The target is an Hfq-related domain-containing protein from cyanobacteria (Cyanophyceae), and the sequence here may be just one domain of it. The site is a patch of strands and neighbouring loops, with charged, polar and hydrophobic side chains close together.

Target sequence: MTEFNTGYPSVRRIQSFVKVKGEVEIKLLTNDVIIGKILWQDPHYLCVVDRSSTREFMIPRQAIAYVKA

The binder is a 126-residue nanobody, starting from this sequence: QVQLQESGGGLVQAGGSLRLSCAASGGDIDYLTMAWFRQAPGKAREFAAGIDGLFDKTDYEDSVKGRFTISRDNAKNTMYLQMNSLKPEDTAVYYCAAFPVGTSSDFRGEGNYDYWGKGTQVTVSS

This is the structural model for those sequences.
Amino acid sequence: MTEFNTGYPSVRRIQSFVKVKGEVEIKLLTNDVIIGKILWQDPHYLCVVDRSSTREFMIPRQAIAYVKA
Amino acid sequence: QVQLQESGGGLVQAGGSLRLSCAASGGDIDYLTMAWFRQAPGKAREFAAGIDGLFDKTDYEDSVKGRFTISRDNAKNTMYLQMNSLKPEDTAVYYCAAFPVGTSSDFRGEGNYDYWGKGTQVTVSS
């Protein structure tokens, strides 16, 4: 089971984006890019609403190349 | 849990203006896609205008585009519909509706909306 520590700087940074409703760019290992707003995170996923489609994406953490604020 | 309450309907002469309000409670409109639907006598309820809570993207039915403007005031947790250049054909009960952002890209699909107000009557006389 994947360990999830809310004390990790990356987890806290992502949570700050959730709080301020900041727009982010997320690049996936598939080379797809999602530009939108992170609604929530849990140990396995980030949930992002895509600006262009207004659809939510539940993105596995392991599929993420980077999160750009 | 989300509750929607419309206000601002009434009788107006053709060419006039009205502003409808939809006050939301039990949920933050920043996380709702919201819309106005309208139902004329004897007709099916139809989409008029919609707005998404995260990006303020809007969609308008062709017959109202350029005359109606949808907007939001987040401080009051309220959506508005400014209706200008009103026509007798705009006579209808106007319903406020909402669903959580991200669950559909289709603002026009009546079946996507989870929460509905009771409606407010708009009557446009010639």

Numbering runs sequentially along each chain, with no antibody scheme. All structures and effects on binding described here come from computation, not experiment.

At the start, the nanobody's CDR1 loop sits by target Lys21 and Leu39. CDR2 lies across target Lys37, Val49 and the turn that follows, while CDR3 meets target Arg55 and Glu56. Each trial makes one or more replacements in the parent, the best nanobody so far, and is compared with it.

What do Phe55 to Tyr, Ser104 to Thr and Ser105 to Asp together do for binding?

Prediction: They impair it. In the parent, Phe55 in CDR2 rests on target Gly36, Lys37, Val49, Asp50 and Arg51. In CDR3, Ser104 grazes target Thr54 and Arg55, and Ser105 leans on that same arginine. The variant cannot be placed reliably on the target, and this trial cannot tell us which replacement is responsible.

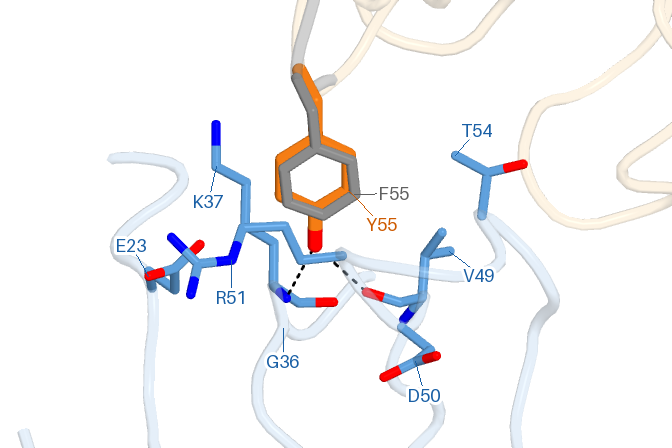
Phe55 to Tyr near target Lys37, Val49 and Arg51, with the old side chain in gray, the new one in orange and target residues in blue. Here and below, any dashes link polar atoms that lie close in one sampled model; the text counts only contacts that most of the models share.

Suppose we swap in only Phe55 to Tyr. Is that an upgrade?

Prediction: No, a downgrade. Tyrosine keeps the ring and adds just a hydroxyl, yet that is enough to make the binding mode uncertain. The phenylalanine's seat against target Gly36 and Val49 may lack room for the extra oxygen, or a hydrogen-bond partner for it.

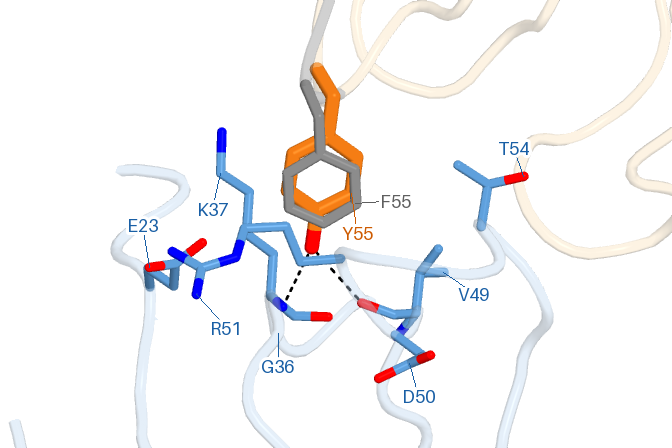
Phe55 to Tyr beside target Gly36, Lys37, Val49, Asp50 and Arg51.

Is a Ser105 to Trp variant better, worse or the same as the parent?

Prediction: Much worse. The small serine sits against target Arg55, and with tryptophan there is no dependable model of the complex. Aromatic rings often stack well on arginine, but this one is probably too bulky for the spot.

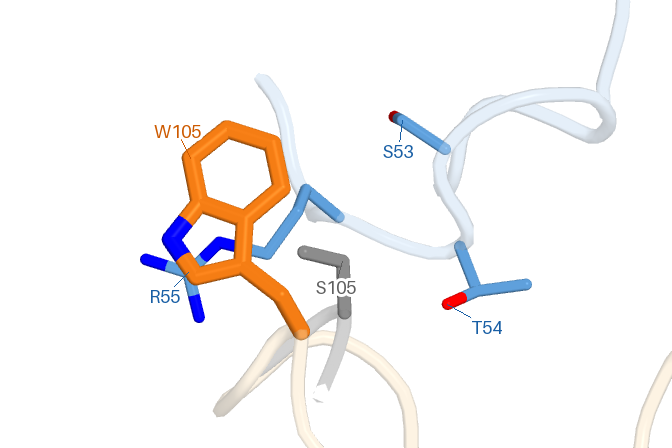
Ser105 to Trp near target Ser53, Thr54 and Arg55.

How does binding respond to Tyr31 to Phe, Leu54 to Ile and Ser105 to Glu?

Prediction: It suffers badly. Tyr31 in CDR1 normally lies against target Lys21 and Leu39. Leu54 in CDR2 touches target Lys37 and Val49, with a backbone hydrogen bond to that lysine. The variant loses a hydroxyl, moves a side-chain branch closer to the backbone and adds a charge by target Arg55. No clear binding mode emerges, and the cause is unresolved.

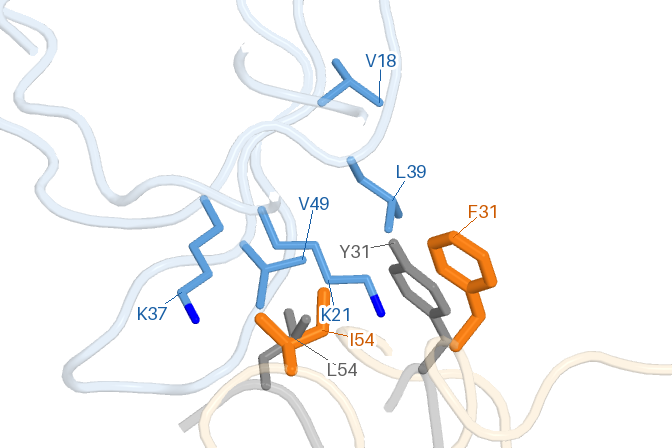
Leu54 to Ile and Tyr31 to Phe, with target Lys21, Lys37, Leu39 and Val49.

Would Asp30 to Glu be a step up?

Prediction: No, more of a wash. Asp30 in CDR1 rests against target Lys21 and forms a salt bridge with it, and glutamate does the same. Lysine is long and flexible, so it can presumably meet either acid. The parent stays.

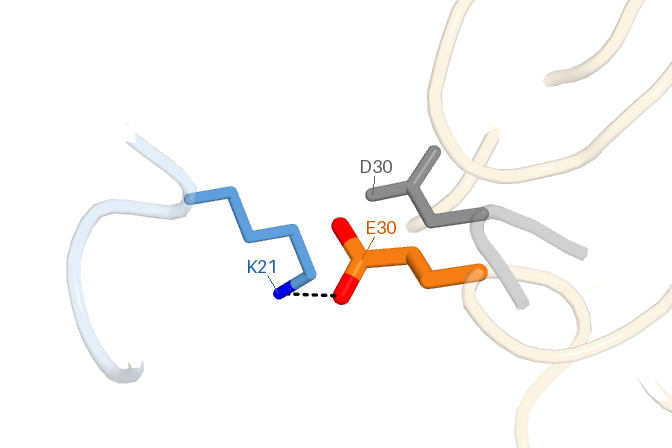
Asp30 to Glu next to target Lys21.

Where does Glu110 to Leu stand against the parent?

Prediction: About level. Neither side chain at this CDR3 position makes lasting contact with the target, which may be why trading a charge for a hydrophobic group matters so little. The nanobody's Gly102 picks up a backbone hydrogen bond to target Arg55, without a clear benefit. The replacement is not kept.

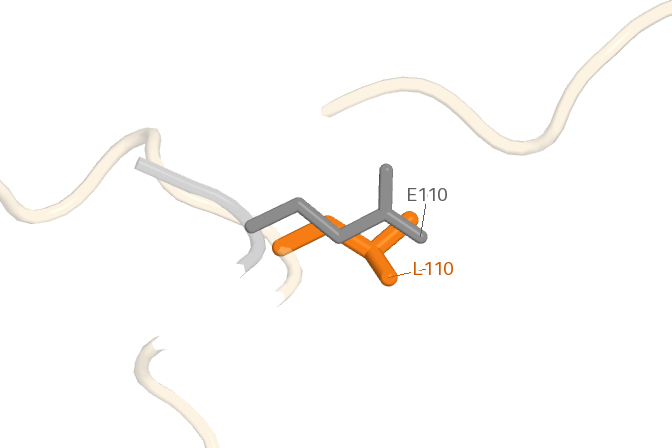
Glu110 to Leu, with no target residue near enough to draw.

What is the effect of Asp52 to Ala, Phe55 to Asp and Gly102 to Asn?

Prediction: Binding is severely impaired. In the parent, Asp52 in CDR2 only brushes target Thr54, Phe55 covers the patch around target Val49, and Gly102 makes a backbone-to-backbone hydrogen bond with target Glu56. The variant finds no convincing fit. Exchanging a well-packed ring for an acid near target Asp50 looks costly, though the other replacements could contribute too.

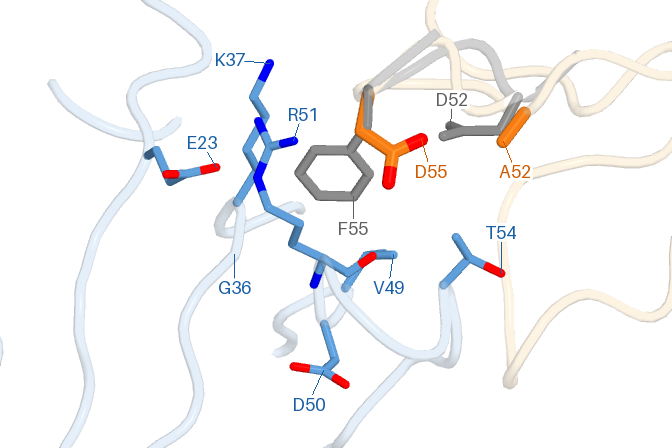
Phe55 to Asp and Asp52 to Ala, overlaid on the parent's pose near target Lys37, Val49, Asp50 and Thr54.

Take Gly102 to Asn by itself. Is it an upgrade?

Prediction: No, a steep downgrade. The glycine's link to target Glu56 runs through the backbone, so asparagine could in principle keep it, but the complex can no longer be modelled with confidence. That close approach may leave no space for a side chain, or may need a backbone shape that glycine adopts most easily.

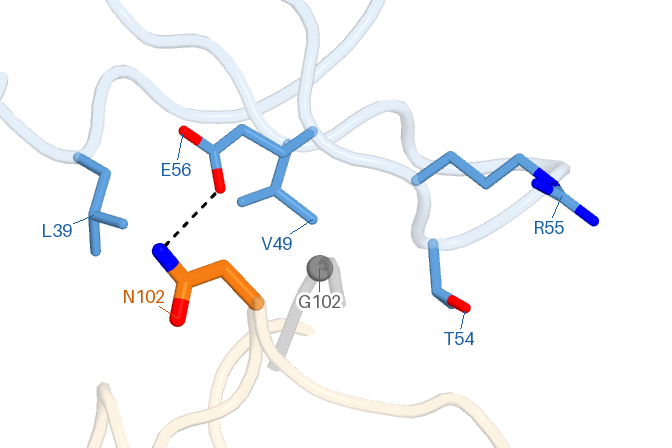
Gly102 to Asn near target Val49, Thr54, Arg55 and Glu56.

Does Phe55 to Ile with Ser105 to Thr come out ahead of the parent, behind it or even?

Prediction: Far behind. Both new side chains branch right next to the backbone, and the variant's position on the target is uncertain. Isoleucine is hydrophobic but may not reproduce the flat ring's broad contact with target Gly36, Lys37 and Val49. The threonine's extra methyl beside target Arg55 could also play a part.

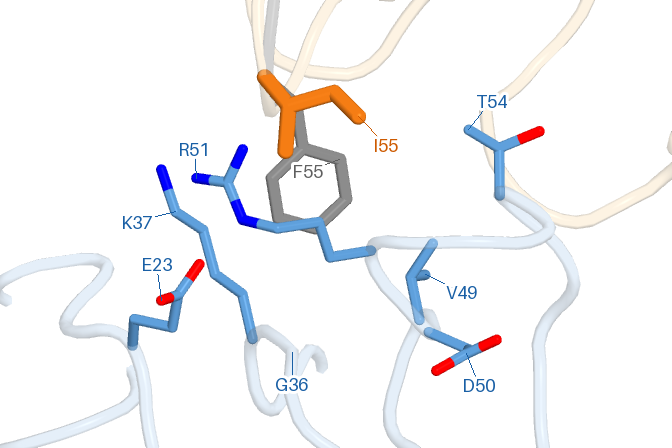
Phe55 to Ile, overlaid on the parent's pose beside target Gly36, Lys37, Val49 and Arg51.

Briefly, what does Asp30 to Tyr do to binding?

Prediction: It improves it. Tyrosine gives up the salt bridge to target Lys21 but still lies against that residue, and it reaches target Lys37 with a new hydrogen bond. Nearby, the nanobody's Asp28 loses its own salt bridge to Lys21, Tyr31 stops touching Lys21, and Leu54 eases off Lys37.

A ring along one lysine with a hydrogen bond to the other apparently outweighs those losses. This variant becomes the parent.

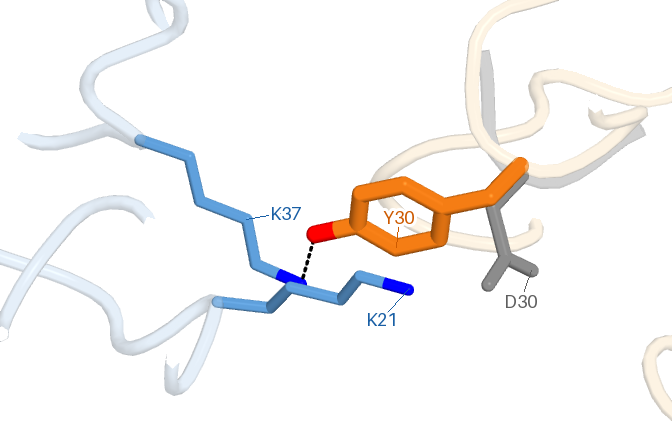
Asp30 to Tyr with target Lys21 and Lys37.

Suppose we add Thr103 to Arg and Phe107 to Tyr. Is that progress?

Prediction: Yes, an upgrade. Both positions are in CDR3. Phe107 only skims target Thr54, whereas tyrosine hydrogen-bonds to it. The nanobody's Asp52 also settles against that threonine, while its Lys57 loses a hydrogen bond to the backbone of target Arg51.

Thr103 lightly touches target Arg55 and Glu56, and the new arginine only grazes Arg55 in this model, although it brings positive charge near the glutamate. The tyrosine offers the more visible explanation, but neither replacement is tested alone. Both carry forward.

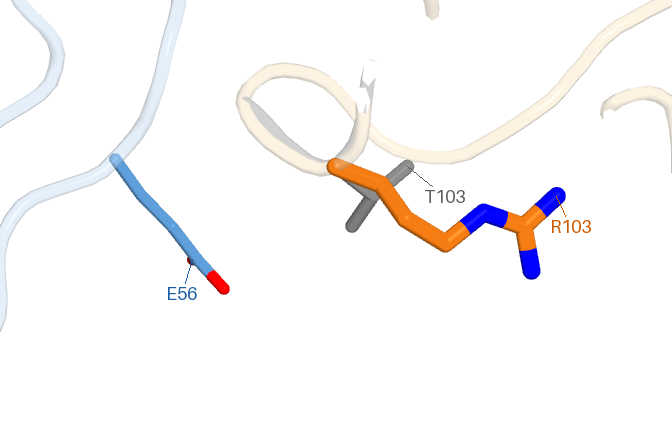
Thr103 to Arg near target Glu56.

Is Ser105 to Glu, on this new parent, better, worse or the same?

Prediction: About the same. Glutamate rests against target Arg55 as serine does, with no salt bridge despite the opposite charges. One does appear between the nanobody's Arg103 and target Glu56, without a net gain. The position evidently tolerates a longer polar side chain, but serine stays.

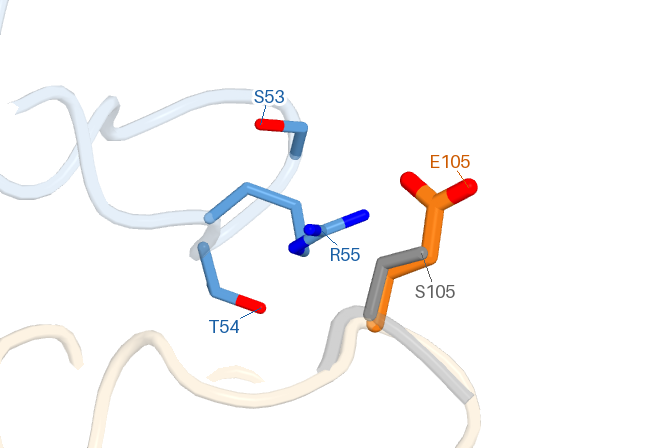
Ser105 to Glu beside target Ser53, Thr54 and Arg55.

What happens to binding with Tyr30 to Asp, Arg108 to His and Glu110 to Leu?

Prediction: It weakens. Aspartate restores the salt bridge to target Lys21 and forfeits the hydrogen bond to target Lys37. The nanobody's Tyr31 and Leu54 regain their earlier contacts with those lysines, while its Asp52 and Lys57 slip off target Thr54.

CDR3 positions 108 and 110 have no stable target contact before or after. Given the earlier single replacements at 30 and 110, losing the tyrosine is the likeliest cause, though His108 cannot be excluded.

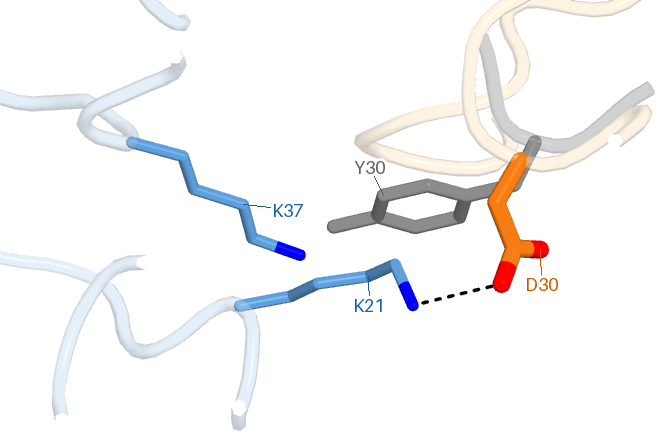
Tyr30 to Asp with target Lys21 and Lys37.

Would swapping in Ser105 to Leu help?

Prediction: No, it is a downgrade. Leucine sits against target Ser53 and Thr54 instead of Arg55. The nanobody's Tyr107 loses its hydrogen bond to Thr54, and its Asp52 loses contact there too. Its Lys57 regains the bond to target Arg51's backbone, which seems not to compensate. A bulky hydrophobic group appears to disturb this polar corner.

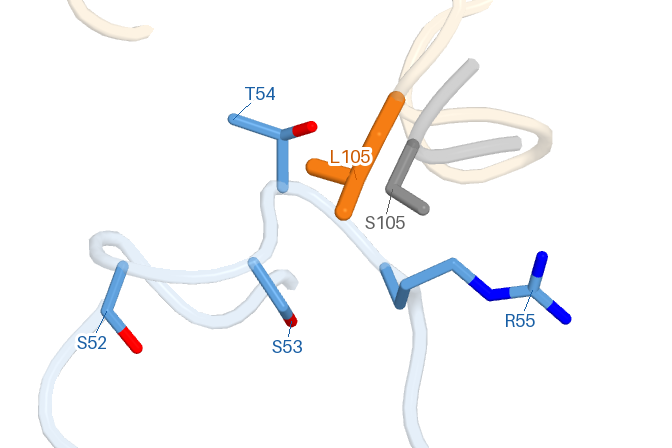
Ser105 to Leu near target Ser52, Ser53, Thr54 and Arg55.

How does Asp52 to Gly with Leu54 to Asp compare with the parent?

Prediction: Much worse. By now Asp52 rests on target Thr54, and Leu54 lies on target Leu39 and Val49 while its backbone bonds to target Lys37. The variant has no trustworthy placement. A charge probably suits that hydrophobic surface poorly, and glycine may loosen CDR2, but their effects cannot be separated.

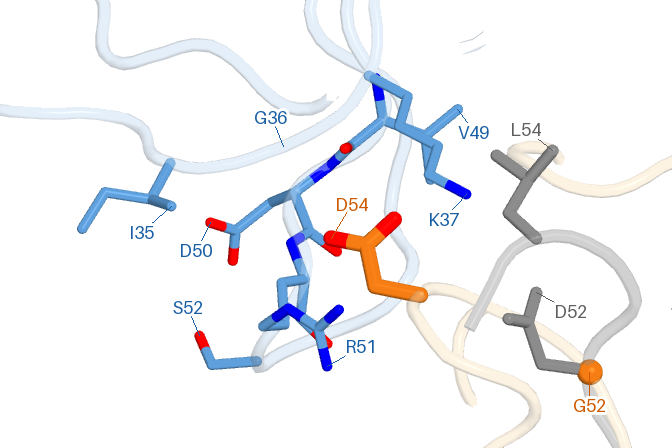
Leu54 to Asp and Asp52 to Gly, overlaid on the parent's pose near target Lys37, Val49 and Asp50.

What do Leu54 to Phe, Asp56 to Ser and Gly111 to Ser mean for binding?

Prediction: They improve it. Phenylalanine keeps the backbone hydrogen bond to target Lys37 and the contacts with target Leu39 and Val49, and it also lies against the lysine. The nanobody's Val101 loses contact with Leu39.

Position 56 in CDR2 and position 111 in CDR3 make no sustained target contact in either form. The broader ring is therefore the most plausible source of the gain, though the serines could act indirectly. All three join the parent.

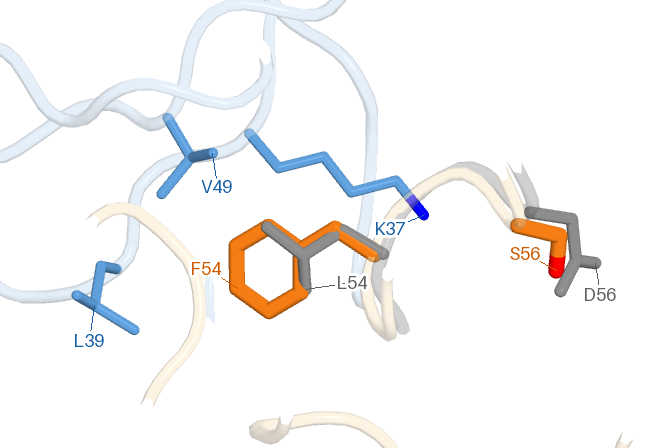
Leu54 to Phe and Asp56 to Ser, with target Lys37, Leu39 and Val49.

Suppose we try Gly102 to Met. Is that an upgrade?

Prediction: No, a large downgrade. The parent's glycine pairs its backbone with that of target Glu56, and methionine leaves the binding mode in doubt. Polar asparagine and hydrophobic methionine both fare badly, suggesting that the trouble is having a side chain here at all.

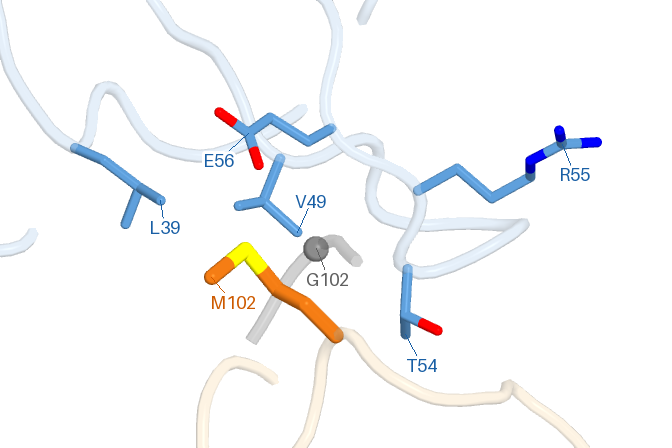
Gly102 to Met near target Leu39, Val49, Arg55 and Glu56.

The best design overall carries Asp30 to Tyr, Leu54 to Phe, Asp56 to Ser, Thr103 to Arg, Phe107 to Tyr and Gly111 to Ser. It is predicted to bind far better than the starting nanobody, and its interface is modelled with confidence.

Final sequence: QVQLQESGGGLVQAGGSLRLSCAASGGDIYYLTMAWFRQAPGKAREFAAGIDGFFSKTDYEDSVKGRFTISRDNAKNTMYLQMNSLKPEDTAVYYCAAFPVGRSSDYRGESNYDYWGKGTQVTVSS

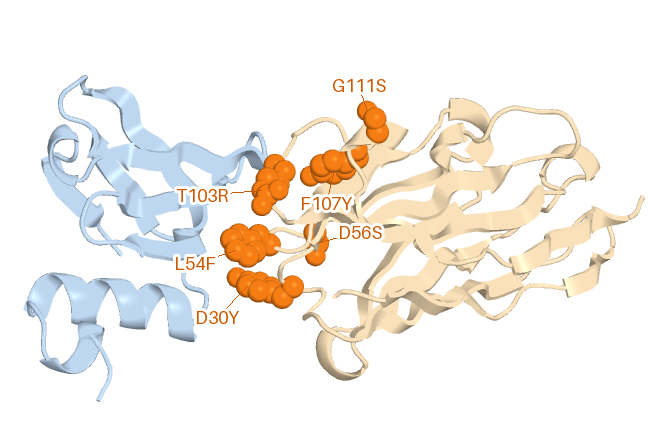
The final complex, with the target in pale blue, the nanobody in pale orange and the side chains that differ from the start as orange spheres.

So what does this target want? The predictions favor aromatic side chains over the surface formed by its Lys21, Lys37, Leu39 and Val49. That means tyrosine rather than an acid at nanobody position 30, the original Tyr31 and Phe55, and probably phenylalanine at 54.

Along the target's stretch from Ser52 to Glu56, they favor a close, polar fit. The nanobody's Gly102 provides backbone pairing, and Ser105 or a glutamate rests on target Arg55. Its Asp52, Lys57 and Tyr107 gather around target Thr54, with Lys57 also bonding to target Ser52's backbone. Its Arg103 forms a salt bridge with target Glu56 in the final model, though not in every earlier one.

The predictions argue against adding a side chain at nanobody position 102, putting bulky hydrophobic groups at 105, or altering Phe55, even by a hydroxyl. Acids at 54 and 55 also look unpromising, although they are only tried alongside other replacements.